Researcher: The target is PaREP6, from the TACK group.

Target sequence: MEKWKKLEEEAREIRRSEADWNFIESQPPKIRAALKFYVETGDLYVASRIADMSIEEFNDLRKRAGIPNVC

Starting nanobody, numbered sequentially: QVQLVESGGGSVQAGGSLRLSCAASGSTLSIYNMGWYRQAPGKQRELVAAILTSGSTYYADFVKGRFTISRDNAKNTVYLQMNSLKPEDTAVYYCKATRKDPYTGYPTENYWGQGTQVTVSS

Predicted complex (target, then binder):
């Protein structure tokens, strides 16, 4: 297994582990989907598009959801 | 249930070092992803460092190599070695234990300590 694939898997585990799931599950469906997508991928840009937000707005939402900025 | 008790906080001058400890009781830490968080007055609590059950570690960008998280499963304790401390590091530091579902990978249990104060004078 290549080193970067393992790093991606570890980053995903950290995002999953440290996220505030009560907050995420309480969100409207589109916002919840965007946050779950970010937890799984770490892709801030695409998650912002799913949420119909600017990158800056989505980054604030990510912080409120407790999701660490690790990719 | 799991109880977490932080210790090792205190006051230091800028550039100094502190070692925080988080001792657990009620369950073995070996099955938990562990994290250190901090909260300064008027700010949201933020993740500082995490260590997975695998031993893999994460550090927030503001840490910039100054802190090291480690765990000692035999002592049921997690540490945060904090070097080159800055006034901006002043906060209450909290320990968190998170258990994941081994099938889904999503968390099922969270426990928080009550915190230890770190104060860094300029």
């Amino acid at each position: 297994m290549e080193k970067w694939k393992k790093l991606e898997e570890e980053a995903r585990e950290i995002r999953r582990s440290e996220a505030d799931w009560n907050f995420i599950e309480s969100q409207p469906p589109k916002i919840r989907a965007a946050l779950k997508f970010y937890v799984e991928t770490g892709d801030l840009y695409v998650a912002s598009r799913i949420a119909d937000m600017s990158i800056e707005e989505f980054n604030d939402l990510r912080k409120r959801a407790g999701i660490p900025n690790v990719c | 249930q799991v109880q977490l008790v932080e210790s090792g906080g205190g006051s230091v001058q800028a550039g100094g070092s502190l070692r925080l400890s988080c001792a657990a009781s009620g369950s073995t830490l070996s099955i938990y992803n562990m994290g250190w968080y901090r909260q300064a007055p008027g700010k949201q609590r933020e993740l500082v460092a995490a260590i997975l059950t695998s031993g893999s570690t994460y550090y927030a960008d503001f840490v910039k190599g100054r802190f090291t998280i480690s765990r000692d499963n035999a002592k049921n304790t997690v540490y945060l070695q904090m070097n080159s401390l800055k006034p901006e590091d002043t906060a209450v530091y909290y320990c968190k234990a998170t258990r994941k579902d081994p099938y889904t990978g999503y968390p099922t249990e969270n426990y928080w300590g009550q915190g230890t104060q770190v104060t860094v004078s300029s």

Modeller: Every structure and effect on binding here is computed, not measured.

Researcher: Up, down, or flat: predicted binding after L52I in the binder's CDR2?

Modeller: Sharply up, so this becomes the reference. Like leucine, isoleucine rests against E10, E13 and I14 on a target helix. The binder's A50 now meets target E18, and its S54 hydrogen-bonds to target E10. Isoleucine branches closer to the backbone, which may seat the loop better.

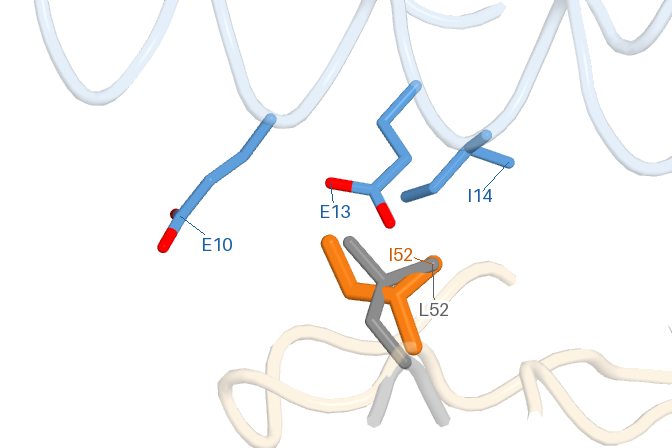
L52I beside target E10, E13 and I14, with the old side chain gray, the new one orange and target residues blue. Dashes in these pictures mark polar contacts in a single prediction; the description keeps to bonds found in a majority of the models.

Researcher: Would P107Y in CDR3 be a step backward?

Modeller: Yes, predicted binding worsens. Proline lies against target R16 and W21. Tyrosine contacts R16 and S17 and hydrogen-bonds to E13, leaving W21 to the binder's T108. Binder K100 loses its salt bridge to E13, and Y37 its hydrogen bond to the E18 backbone. The larger ring seems to disrupt more than it adds.

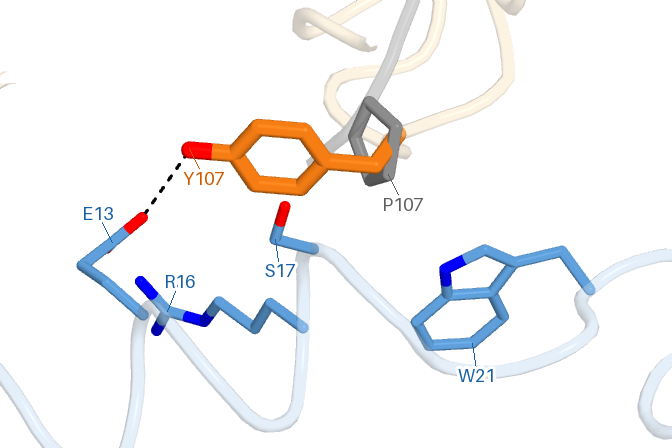
P107Y with target E13, R16, S17 and W21.

Researcher: What's S56G/Y58S in CDR2 likely to do to binding?

Modeller: Likely diminish it greatly. Glycine gives up serine's hydrogen bond to target E10. Y58 covers target I14, P68 and V70, while the smaller serine misses P68. Losing an aromatic cover over that hydrophobic patch could be costly, though this step doesn't separate the substitutions.

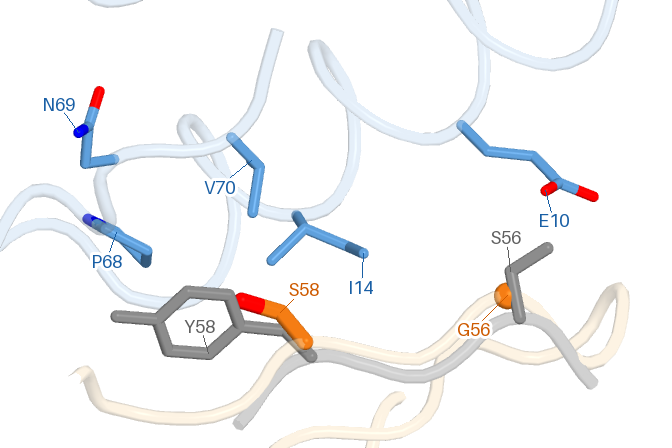
S56G/Y58S with target E10, I14, P68 and V70.

Researcher: Which way does predicted binding go after S56G/Y103R?

Modeller: Up, and this is the new reference. G56 only grazes target E10, position 103 in CDR3 has no lasting target contact with either side chain, and binder Y37 loses its bond to the E18 backbone. The contacts don't explain the gain. Since S56G is tolerated here, Y58S looks the likelier cause of the previous drop.

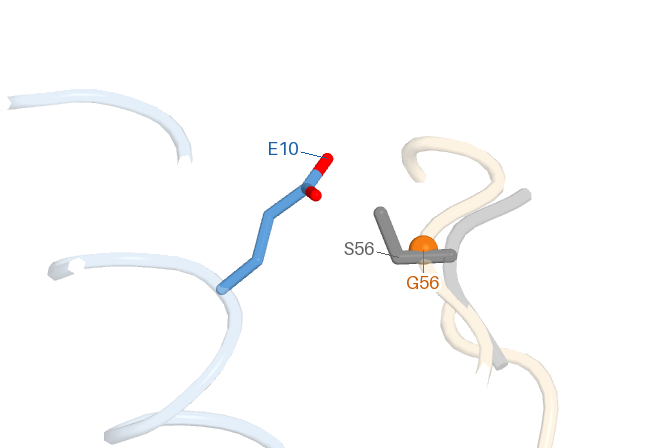
S56G beside target E10.

Researcher: Would N33P/T53L set the binder back?

Modeller: Yes, predicted binding worsens greatly, and the variant has no reliable placement. N33 in CDR1 hydrogen-bonds to target E13 and S17, which proline's side chain cannot do. T53 in CDR2 only brushes E13. Losing the asparagine's bonds is a plausible cause, but either substitution could contribute.

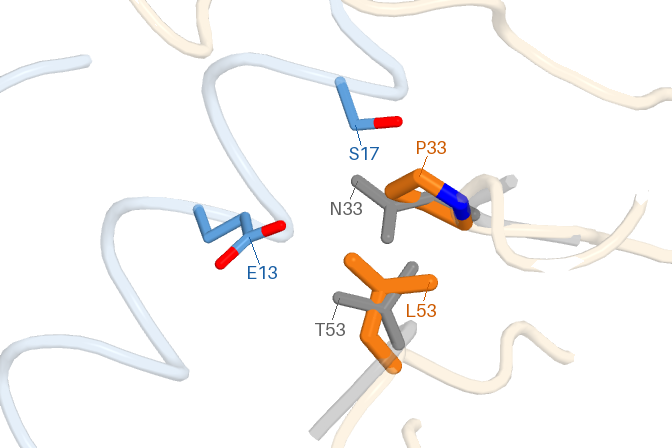
N33P/T53L laid onto the reference pose, with target E13 and S17.

Researcher: What's I52L/S54R likely to do?

Modeller: Likely weaken binding a great deal. Leucine keeps the same target neighbours, and position 54 trades a hydrogen bond to E10 for a salt bridge to E13. Binder N33 no longer rests on S17. Undoing the first step probably hurts, so arginine's own effect is unclear.

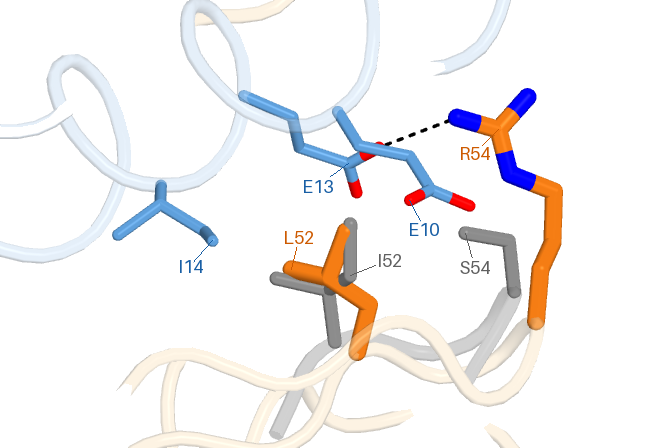
I52L/S54R with target E10, E13 and I14.

Researcher: Up, down, or flat in the prediction for G56H/Y106T?

Modeller: Far down, with no dependable bound arrangement. In the reference, G56 hardly reaches target E10, while Y106 in CDR3 lies against target R16 and W21 and hydrogen-bonds to E40. Threonine is probably too short to do both jobs, though histidine may share the blame.

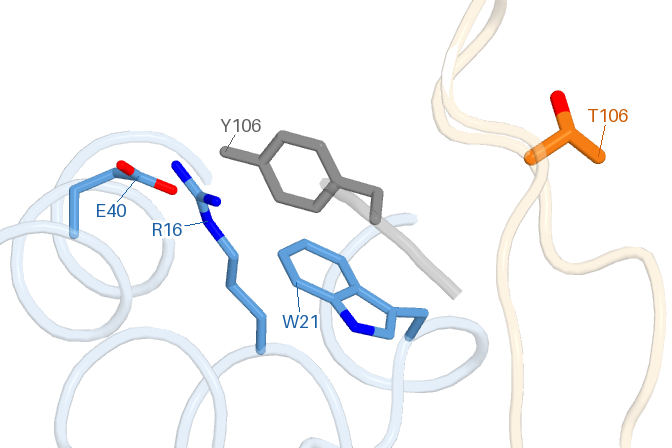
Y106T laid onto the reference pose, with target R16, W21 and E40.

Researcher: Would G105R/Y106S be a step backward?

Modeller: Yes, a large predicted one, and again the placement is uncertain. Serine removes the same aromatic ring. G105 just skims target R16, so arginine there could bring like charges together and restrict the loop. Neither explanation is tested alone.

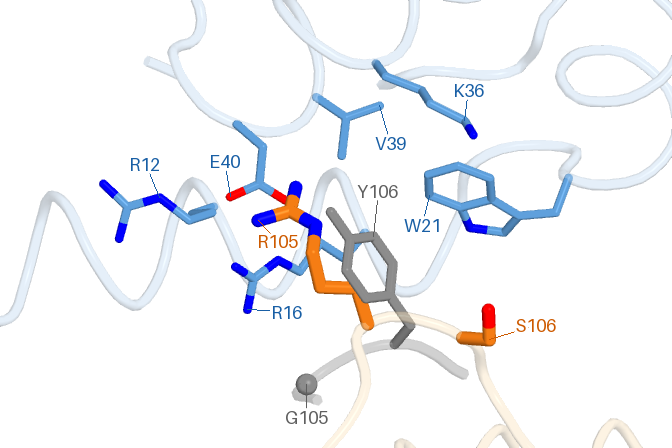
G105R/Y106S laid onto the reference pose, near target R16, W21 and E40.

Researcher: What's P107G likely to do to binding?

Modeller: Likely diminish it sharply. Glycine makes backbone hydrogen bonds with target R16 and S17, but proline's packing on R16 and W21 is gone. Binder T98 and G105 gain hydrogen bonds, while N33, L47 and S54 lose contacts. The new bonds apparently cannot replace a compact, rigid ring.

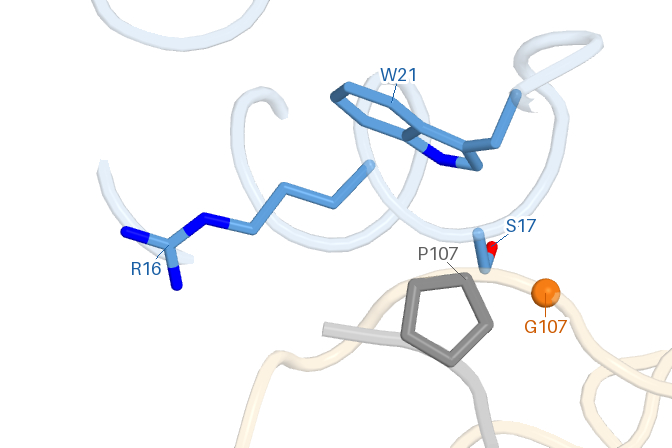
P107G with target R16, S17 and W21.

Researcher: Where does predicted binding go with K100Y/P107G?

Modeller: Far down, without a trustworthy pose. K100 in CDR3 lies along target E13 and forms a salt bridge with it, which neutral tyrosine cannot supply. P107G is already damaging alone, so this shows only that K100Y doesn't rescue it.

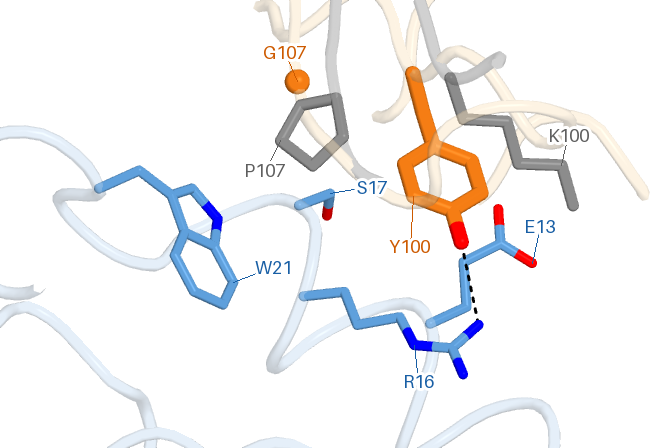
K100Y/P107G with target E13, R16, S17 and W21.

Researcher: Would S54T/G56R be a step backward?

Modeller: No, a predicted step forward, and it becomes the reference. T54 keeps the hydrogen bond to target E10 and adds packing there. Where glycine made little contact, R56 stretches along target E10 and A11 and hydrogen-bonds to the backbone of L7 and C71. Binder N33 loses its bond to S17. The wider CDR2 footprint plausibly explains the gain, with credit belonging to the pair.

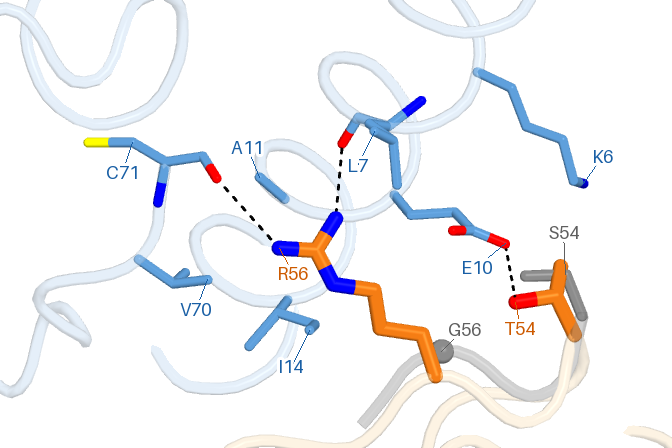
S54T/G56R with target L7, E10, A11 and C71.

Researcher: What's T98G/T104Y in CDR3 likely to do?

Modeller: Likely reduce binding substantially. T98 rests on target S17 and T104 grazes R16, but neither replacement keeps a consistent contact. The binder shifts, its Y106 and P107 leave R16, and Y106 loses its bond to E40. One or both threonines may help position the loop.

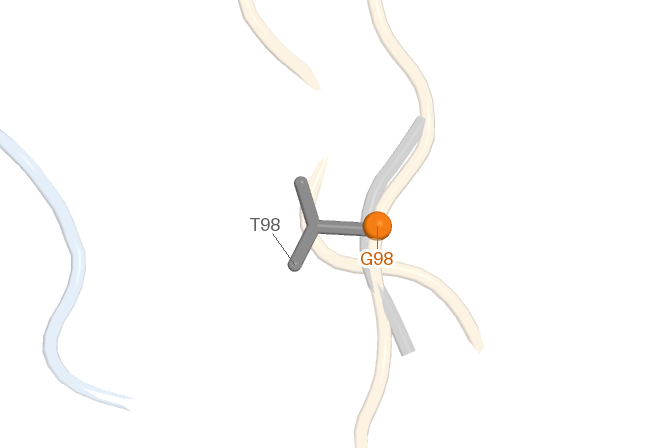
T98G, with the old binder laid onto the new pose and no target residue close enough to draw.

Researcher: Up, down, or flat: modelled binding after K96S/G105P?

Modeller: Steeply down, with no convincing docked arrangement. K96 in CDR3 forms a salt bridge with target E18 and hydrogen-bonds to the S17 backbone. Serine lacks that charge and reach. Proline at 105, near target R16, could also distort the loop, and the effects can't be separated.

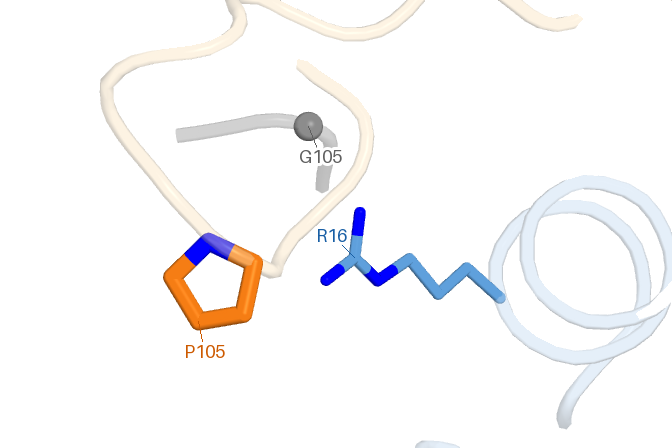
G105P laid onto the reference pose, beside target R16.

Researcher: Would N33S/P107N set things back?

Modeller: Yes, predicted binding worsens greatly. S33 hydrogen-bonds to target E13 and S17 but lacks asparagine's packing on them. N107 bonds to the backbone of R16 and S17 instead of lying against R16 and W21. This resembles P107G, although N33S may contribute.

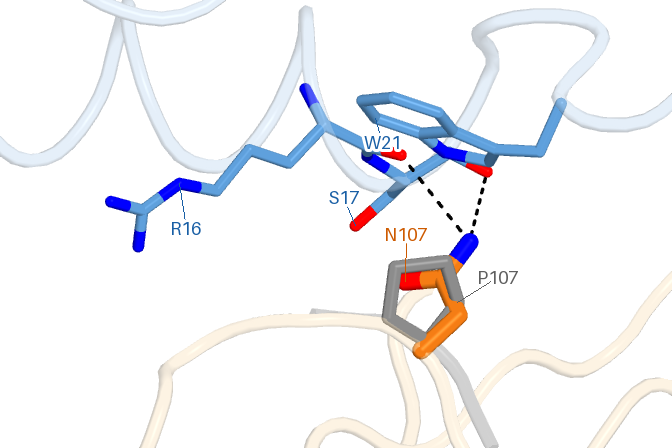
P107N with target R16, S17 and W21.

Researcher: What's Y106K likely to do to binding?

Modeller: Likely diminish it. Lysine keeps contact with target W21 and gains a salt bridge to E25, but loses R16 and E40 and approaches the positively charged K36. Binder P107 also leaves R16, and T98 leaves S17. With positive target residues nearby, a neutral ring with a hydroxyl seems the better match.

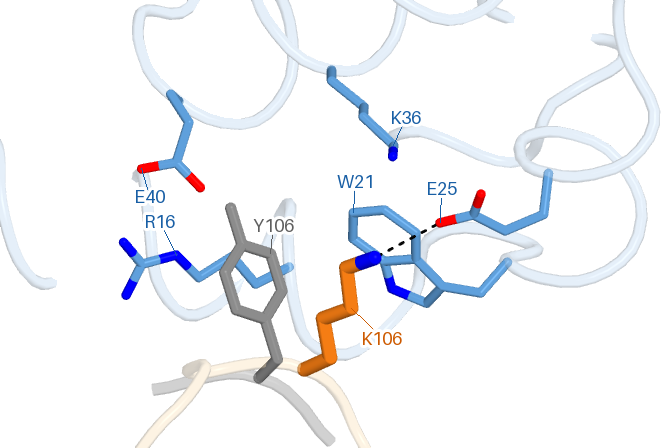
Y106K with target R16, W21, E25, K36 and E40.

Researcher: Which way does predicted binding move after A50K in CDR2?

Modeller: Down. Like alanine, lysine touches target E18, and it adds a salt bridge there and a hydrogen bond to S17. But binder N33 and T98 lose their packing on S17, and K96 its bond to that backbone. K96 already pairs with E18, so another lysine may crowd the site.

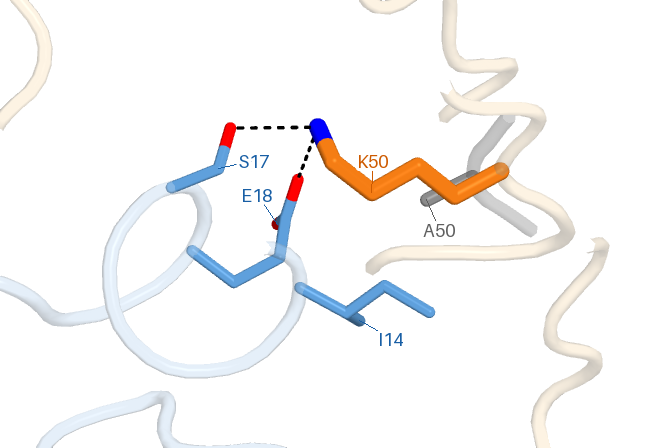
A50K with target I14, S17 and E18.

Researcher: Which design comes out best overall?

Modeller: The one carrying L52I/S54T/S56R/Y103R. It is predicted to bind far better than the start, with a confidently modelled interface.

Final sequence: QVQLVESGGGSVQAGGSLRLSCAASGSTLSIYNMGWYRQAPGKQRELVAAIITTGRTYYADFVKGRFTISRDNAKNTVYLQMNSLKPEDTAVYYCKATRKDPRTGYPTENYWGQGTQVTVSS

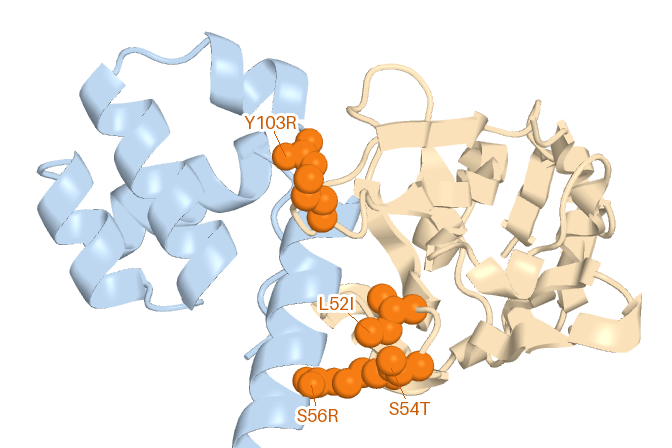
The final complex, with the target pale blue, the binder pale orange and side chains that differ from the start as orange spheres.

Researcher: What does this target want from a binder?

Modeller: The predictions favor a close fit along the target's acidic, helical face. In CDR2, that means branched I52 against E10, E13 and I14, with the small polar T54 and long R56 together around E10. They favor keeping aromatic Y58 over the target's I14, P68 and V70, and a small residue at binder position 50.

Binder K96 and K100 pair with target E18 and E13, while N33 and T98 sit against S17, though their substitutions all come paired with others. The evidence is more direct for keeping Y106 and P107, whose rings lie against target R16 and W21.

The predictions argue against trading those rings for small or charged side chains, enlarging position 107, or adding salt bridges and hydrogen bonds at the expense of existing packing.